Interviewer: The target is UPF0102 protein BLM37_03420, from unclassified Candidatus Gracilibacteria.

Target sequence: MANISKNIGDVGEDIAARFLESKGYEILEKNFRVRGGEIDLIAKKEEKYFFVEVKFRKNSDFSHPLELFDFRKAKPFMRTFFEYISEKNIDEDDCQIDLIGILPTESGYRIFHKKSVEIDFENLHL

Starting minibinder: HPPTFAELIEQVRQAERLETVPGNRDLLRRIREQVEQALATSPPAAEGTPEADTLRALVLPIVRYAELRAAGNPNLPLFRDPDDPDDQ

In silico complex, binder last:
Amino acid sequence: MANISKNIGDVGEDIAARFLESKGYEILEKNFRVRGGEIDLIAKKEEKYFFVEVKFRKNSDFSHPLELFDFRKAKPFMRTFFEYISEKNIDEDDCQIDLIGILPTESGYRIFHKKSVEIDFENLHL
Amino acid sequence: HPPTFAELIEQVRQAERLETVPGNRDLLRRIREQVEQALATSPPAAEGTPEADTLRALVLPIVRYAELRAAGNPNLPLFRDPDDPDDQ
């Protein structure tokens, strides 16, 4: 039950990680967690750090845009982000927040990689 | 006992790492058949479960990919990124 759900999340993150590696990214963390938050993938490329939310789609339904970051996840995501860059002494200006959508095909995956997602911090009580 | 979701996923990961080894095609075919059989024998109530969704949507595509590569398609792409001009 709970173990099965964790294994499913690990598979989706593995697929996204393989995609990023195929594009020259170095995967630093998978499912990085802090108290009160988590980030699916953290990657690095050319001195820039990428903080990635992974979304898996079960079929080719276009009823949901990838650009919509779930606001209920934004606060835990940003808490985790700030804790990570503080711990690693990373400049916020060297960071980028991305979304990856995964849509299965018969023998592979279609990837939707939305880069530089804007998150409105103004009303987050961090 | 039939393999669990985790065992099927691990078999696919192992087979993908061994795709260039002789005899790998039979292993990949057997894994694909096990996944297809698990999906075919699932009760209708299980079709919307995370387990069935994982096998159908995440595992089956990668095992089919690995099988096709082993069968003489070494350049078959795993990913298509419509925003990447190099992916055409």

Designer: Every structure and outcome here comes from computation, with nothing measured.

Interviewer: The first round is F79L+D81V, in a binder loop. F79 lies against target R18, F19, Y109 and I111, and D81 against target F19. What happens?

Designer: Predicted binding is greatly reduced, so the starting design remains the baseline. The variant has no reliable placement on the target. Leucine may fill less of that surface than the aromatic ring, though D81V could share the blame.

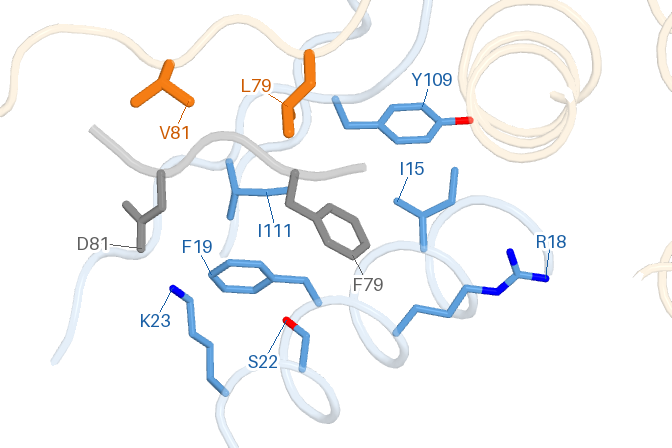
F79L+D81V overlaid on the baseline pose near target R18, F19, Y109 and I111, with old side chains gray, new ones orange and target residues blue. Only one of the repeated predictions is pictured each time, with dashes for its possible hydrogen bonds; the text follows the consensus of the predictions, so the two can differ.

Interviewer: What about A57T+L68N in binder helix 4? A57 rests on target F56, while L68 only grazes target S107.

Designer: It ranks far lower, with no dependable bound structure. Threonine branches close to the backbone and suits helices less than alanine, which might matter beside the target's ring, but the swaps aren't separated.

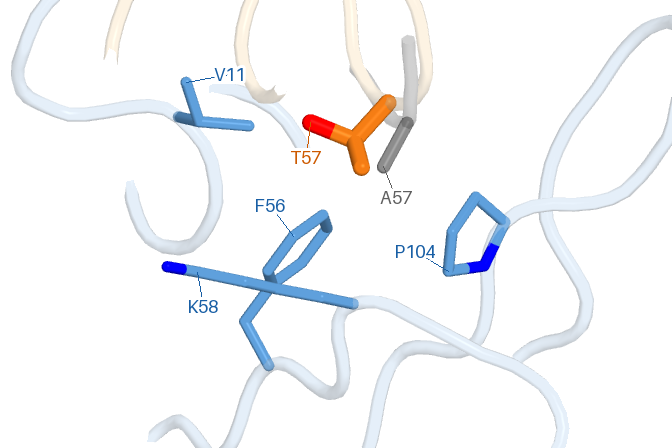
A57T beside target V11, F56, K58 and P104.

Interviewer: And L78R+F79W? Binder L78 touches target Y109 and pairs with its backbone, while F79 covers the patch around target F19.

Designer: The pair is predicted to be very damaging, and the new contacts are uncertain. Tryptophan may be too bulky here, or arginine a poor substitute for leucine's nonpolar packing.

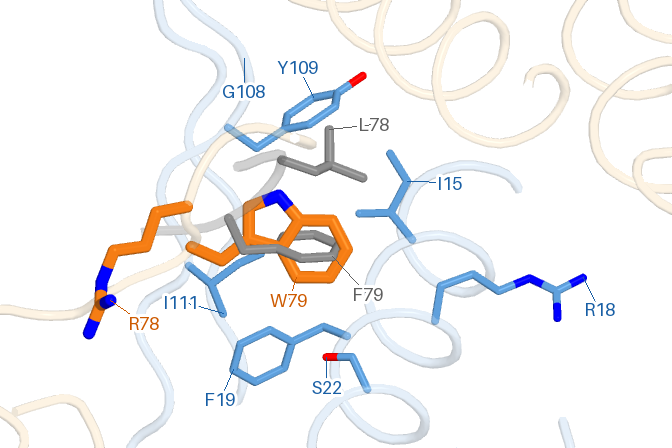
L78R+F79W near target R18, F19, Y109 and I111.

Interviewer: Next is D53G+L58V+D87M. Binder D53 and D87 form salt bridges with target K58 and K23, respectively. L58 contacts target V11, I15 and F56, with a backbone hydrogen bond to Y109.

Designer: Predicted binding is sharply reduced, and no clear pose emerges. Removing two acids, shortening a hydrophobic side chain and putting flexible glycine in a helix could all contribute.

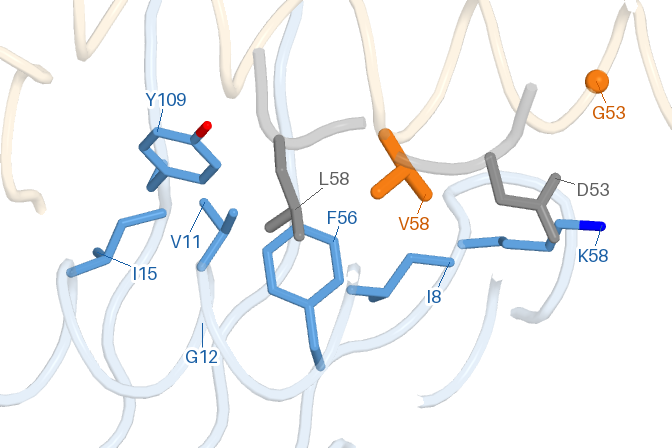
D53G+L58V with target V11, I15, F56 and K58.

Interviewer: How does R64E+L78Y+D87S fare? Binder R64 lies along target E106 and S107, L78 meets target Y109, and D87 pairs with target K23.

Designer: It ranks far below the baseline and cannot be placed with confidence. The new glutamate might repel target E106, and serine cannot keep the salt bridge.

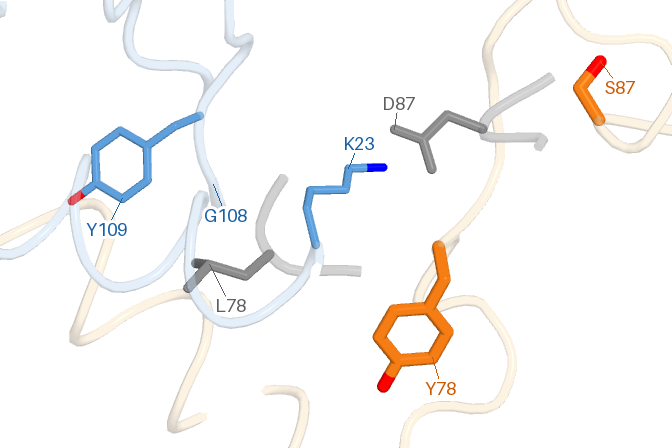
L78Y+D87S overlaid on the baseline pose near target K23, G108 and Y109.

Interviewer: Then T20R+L58I+D84E. Binder T20 has no consistent target contact, L58 sits among target V11, I15 and F56, and D84 bridges to target K23.

Designer: Together they are predicted to be highly damaging, leaving the binding mode unresolved. Two swaps look conservative, but isoleucine, like valine earlier, branches nearer the backbone than leucine. Shape may matter at 58, although neither round isolates it.

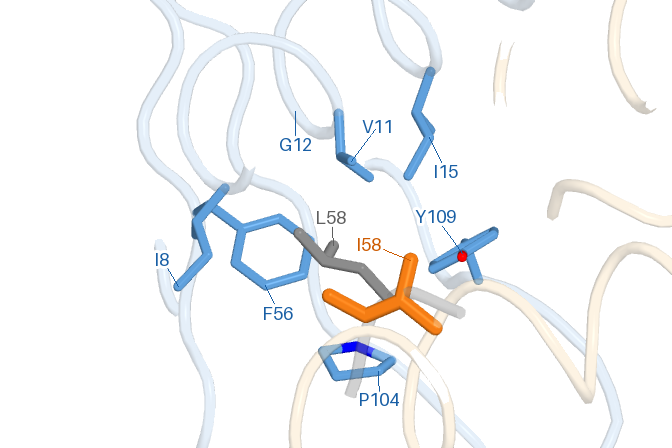
L58I among target I8, V11, I15, F56 and Y109.

Interviewer: What of A57G+R64K+D87S? These binder positions meet target F56, the E106 and S107 pair, and K23, respectively.

Designer: Predicted binding is much reduced, with no trustworthy contacts to inspect. Lysine keeps its position's charge, but glycine may loosen the helix, and serine gives up an acid.

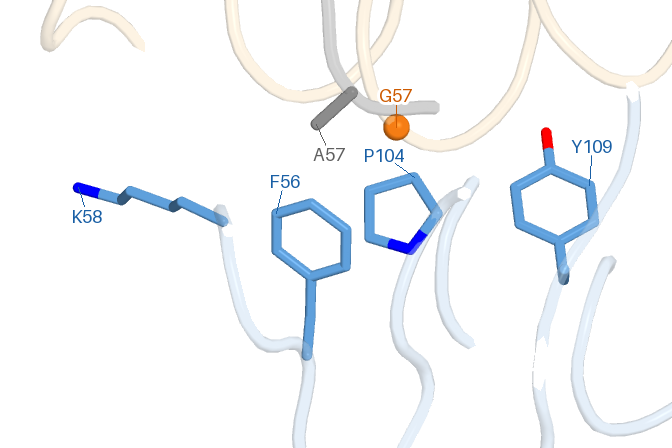
A57G overlaid on the baseline pose beside target F56, K58, P104 and Y109.

Interviewer: Now E16I+E51R+R80K. Binder E16, in helix 1, forms a salt bridge with target R18. E51 touches target I4, and R80 pairs its backbone with target Y109 and I111.

Designer: This ranks far lower, and its placement is uncertain. Losing the helix 1 salt bridge or reversing the charge at 51 could be responsible.

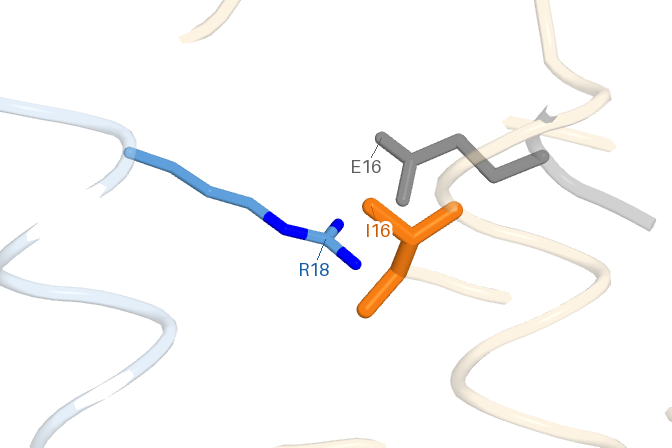
E16I overlaid on the baseline pose next to target R18.

Interviewer: And R13Y+R80Q+D81F? Binder R13 bridges to target D14, R80 supplies that backbone pairing, and D81 touches target F19.

Designer: Predicted binding is heavily reduced, without a settled pose. Tyrosine cannot replace arginine's charge, which may contribute, and nothing shows the new phenylalanine stacking on the target.

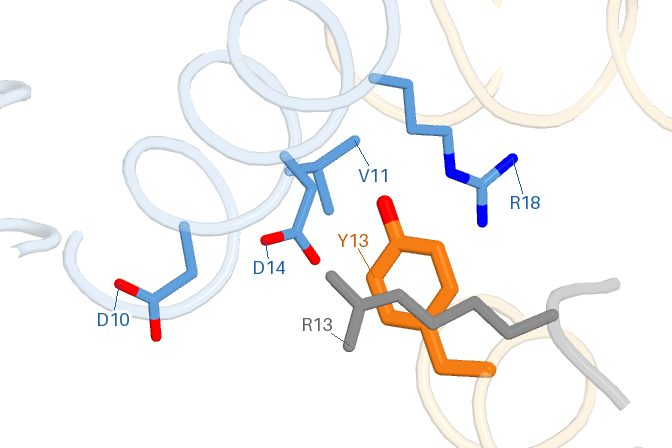
R13Y overlaid on the baseline pose near target D10, V11, D14 and R18.

Interviewer: What does A6N+D81S do? Binder A6 only brushes target N7, and D81 lies against target F19.

Designer: It is predicted to be severely damaging, with no convincing complex. Those modest contacts don't explain so large a loss. Aspartate might help shape the loop, but that is speculation.

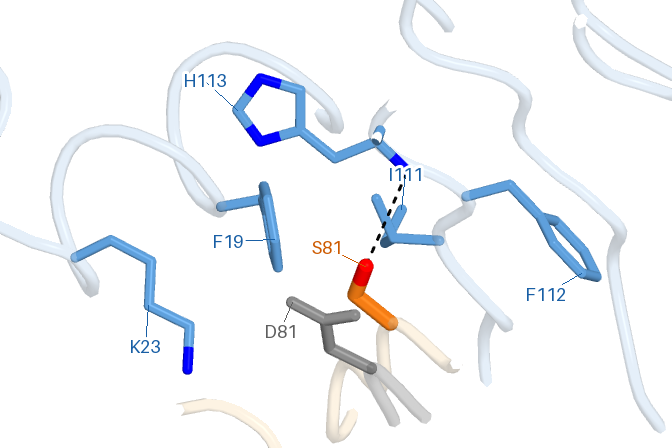
D81S near target F19, K23, I111 and H113.

Interviewer: Consider F79M+R80E+D83N, all in that binder loop. F79 covers the patch around target F19, R80 pairs with target Y109 and I111, and D83 has no lasting partner.

Designer: The variant ranks much lower and lacks a reliable pose. Backbone pairing doesn't require arginine, so the cause may be the missing ring or an indirect effect of the charge changes.

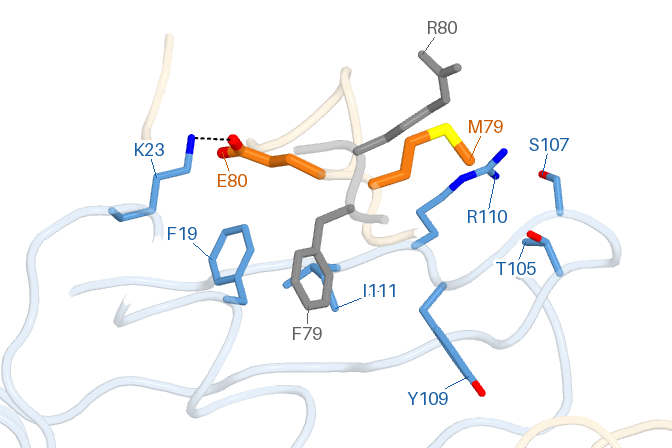
F79M+R80E with target F19, Y109, R110 and I111.

Interviewer: How about R13K+E16M+R80A? Binder R13 and E16 bridge to target D14 and R18, and R80 runs along the target strand.

Designer: Predicted binding is strongly reduced, so the starting design is still the baseline. No new contacts can be trusted. Methionine's lack of charge and lysine's shorter reach are possible causes, as is trimming position 80.

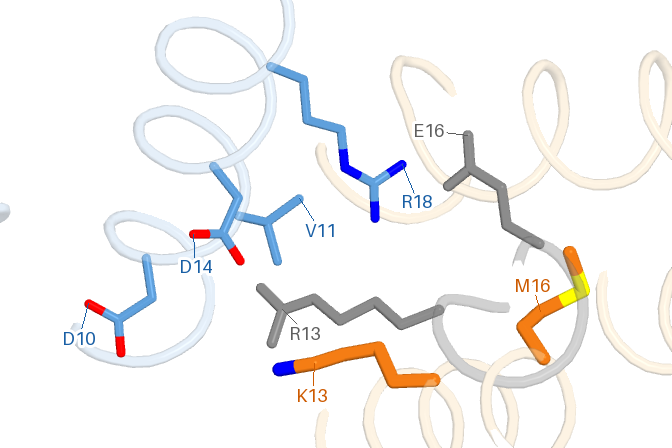
R13K+E16M overlaid on the baseline pose near target D14 and R18.

Interviewer: Next comes Q37H+P61E. Binder Q37, in helix 2, has no regular target contact. P61, in helix 4, rests against target G108 and Y109.

Designer: Predicted binding is greatly improved, and both swaps enter the baseline. H37 hydrogen-bonds to target N7, while E61 keeps proline's contacts and adds a hydrogen bond to the target Y109 backbone.

The binder also shifts. Its N24 now hydrogen-bonds to target R18, and its L27 meets target D14 and I15. It gives up P50 against target I8, A57 against target F56 and the D53 bridge to target K58. Engaging helix 2 plausibly outweighs those losses, though neither swap can take sole credit.

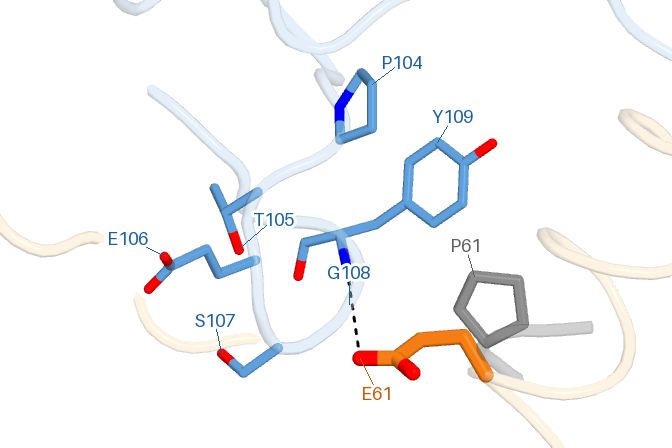
P61E beside target P104 through Y109.

Interviewer: From there, Q34R+E61P. Binder Q34 hydrogen-bonds to target N7 and touches D10 and V11. E61, bonded to the target Y109 backbone, returns to proline.

Designer: That ranks far lower and is dropped. R34 has no stable target contact, and P61 touches target G108 and Y109 without the hydrogen bond. The pose shifts, restoring the helix 1 salt bridges while binder N24 loses its bond to target R18 and L27 leaves target D14. This combination seems to hold helix 2 poorly against the target.

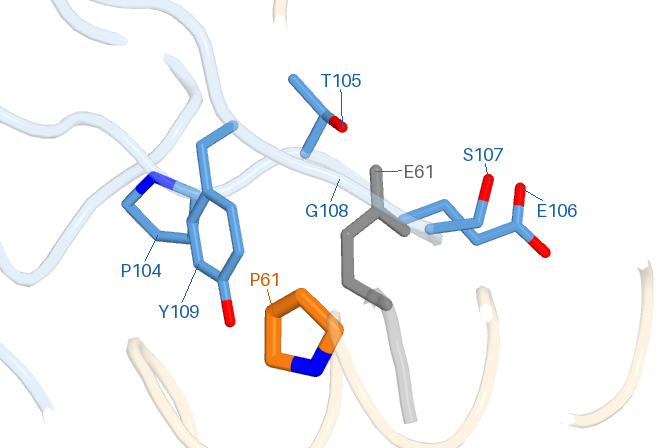
E61P beside target P104 through Y109.

Interviewer: What about N24H+I31M in binder helix 2? N24 hydrogen-bonds to target R18, and I31 sits on target V11.

Designer: Predicted binding is reduced, and the baseline stands. H24 keeps the hydrogen bond and adds packing against target R18, while M31 still meets target V11. The contacts don't account for the decline.

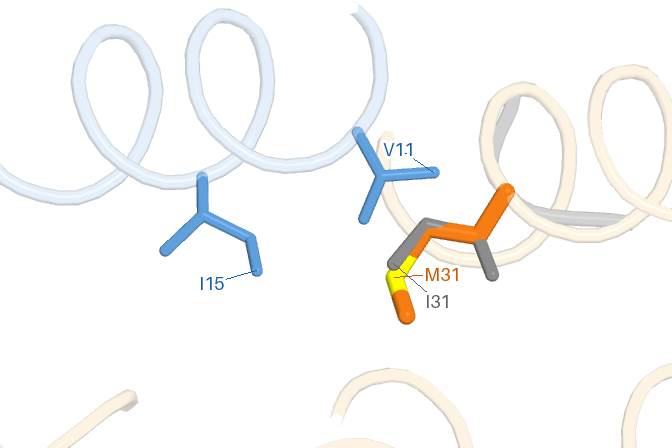
I31M with target V11 and I15.

Interviewer: Now Q34R+E51D+E61P. Binder Q34 contacts target N7, D10 and V11, E51 touches target I4, and E61 meets target G108 and Y109.

Designer: This ranks higher and becomes the baseline. R34 forms salt bridges with target D10 and D14, keeping the packing and a backbone hydrogen bond to N7. D51 touches target I4 and I8, and P61 lies against target T105, S107, G108 and Y109. Binder L58 trades packing on target I15 and Y109 for I8 and a backbone hydrogen bond to Y109.

Only E51D separates this from Q34R+E61P, so it is predicted to be advantageous in this setting. Perhaps the shorter acid lets the binder sit where arginine can reach both target aspartates.

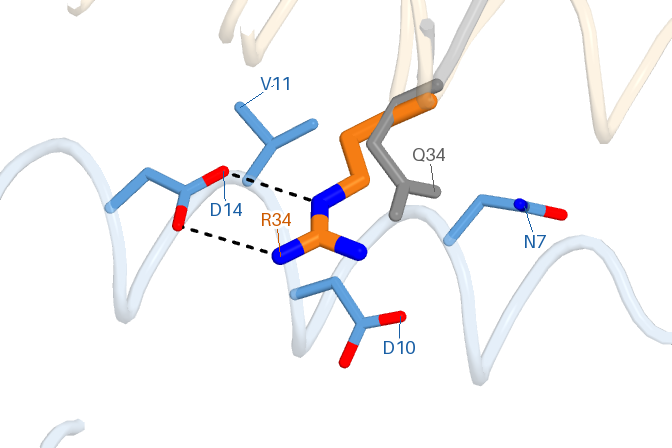
Q34R with target N7, D10, V11 and D14.

Interviewer: And A38T+P43M+P82Q? Binder A38 sits against target N7. In the loops, P43 skims target A2, and P82 skims target R110 and I111.

Designer: The set is predicted to be very damaging and isn't kept. Q82 contacts target R110, but T38 and M43 find no steady partner. The binder shifts, losing the helix 2 contacts made by N24 and L27. Threonine may crowd a close approach, or losing two prolines may loosen the loops.

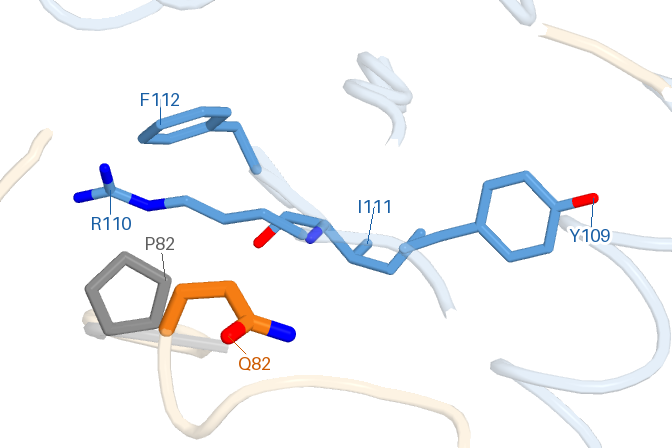
P82Q near target Y109, R110, I111 and F112.

Interviewer: What happens with R30N+A38Y+F79I? Binder R30 touches target D14 but lies near the like-charged target K30. A38 meets target N7, and F79 covers target R18, F19, Y109 and I111.

Designer: It ranks far below the baseline and adopts a different pose. N30 and Y38 make no consistent contact, while I79 touches target I15, R18, F19 and I111 but misses Y109. Any relief of repulsion is apparently outweighed, perhaps by bulk at 38 or the lost ring at 79.

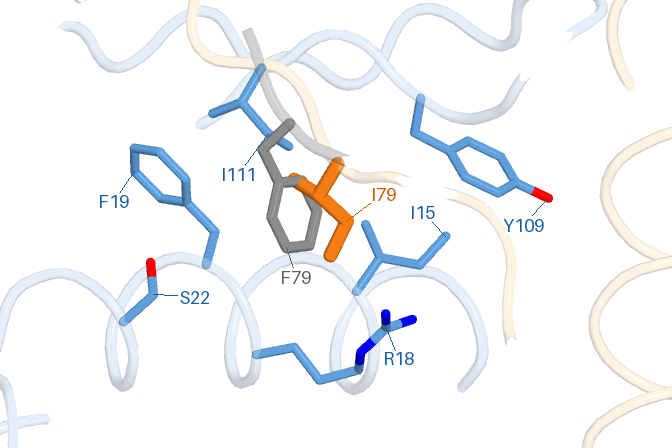
F79I among target I15, R18, F19, Y109 and I111.

Interviewer: How does G23Y+L55N do? Binder G23 hardly reaches target R18, while L55 nestles among target I4, N7, I8 and V11.

Designer: Predicted binding is reduced, so neither swap is kept. Y23 lies against target R18, but N55 retains only target I8. Some contacts appear elsewhere, including binder F5 on target I8, while others go, including binder L27 on target I15. Polar asparagine probably suits this largely hydrophobic patch less than leucine, although G23Y may contribute.

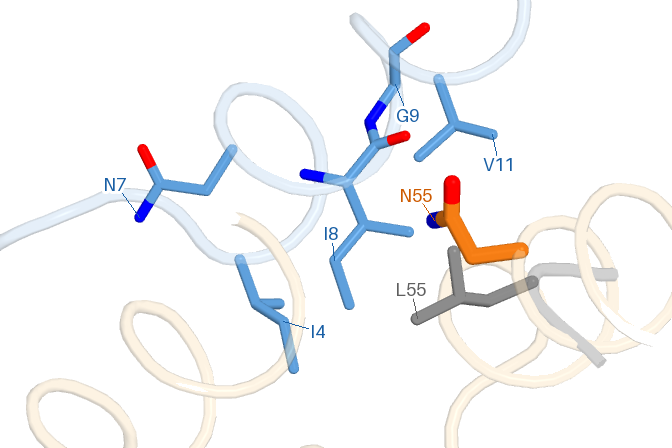
L55N with target I4, N7, I8 and V11.

Interviewer: Which design is best overall?

Designer: The one carrying Q34R+Q37H+E51D, with position 61 back at proline. It ranks far higher than the start, and its interface is confidently predicted.

Final sequence: HPPTFAELIEQVRQAERLETVPGNRDLLRRIRERVEHALATSPPAAEGTPDADTLRALVLPIVRYAELRAAGNPNLPLFRDPDDPDDQ

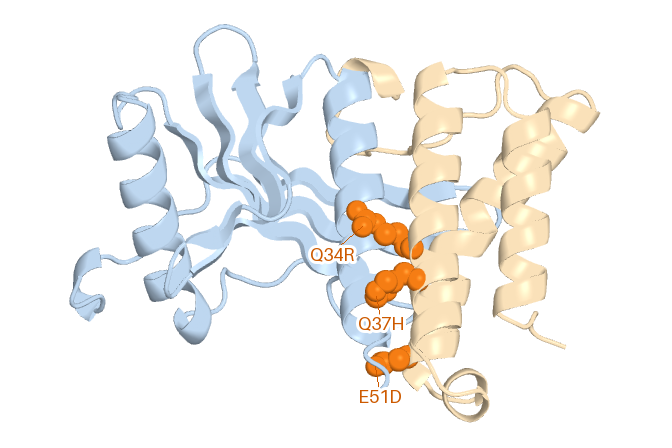
The whole final complex, with the target pale blue, the binder pale orange and side chains that differ from the start as orange spheres.

Interviewer: What does this target want from a binder?

Designer: The predictions favor hydrophobic cover for target I4, I8, V11, I15 and F56, supplied by binder F5, L27, I31, L55 and L58 with help from T54. Along binder helix 2, they favor matched polar partners: arginine at 34 for target D10 and D14, histidine at 37 for target N7, and asparagine at 24 for target R18. With proline at 61, that arginine engages when 51 is aspartate and fails to when it is glutamate.

They also favor a binder loop whose positions 78 and 80 pair backbones with target Y109 and I111, with phenylalanine at 79 and acids at 84 and 87 facing target K23.

They disfavor designs that replace binder F79 or D81, enlarge A38, make L55 polar, or put valine or isoleucine at 58. Each of those swaps comes with others, so these are cautions about combinations, and the effect of any one may depend on how the whole binder sits.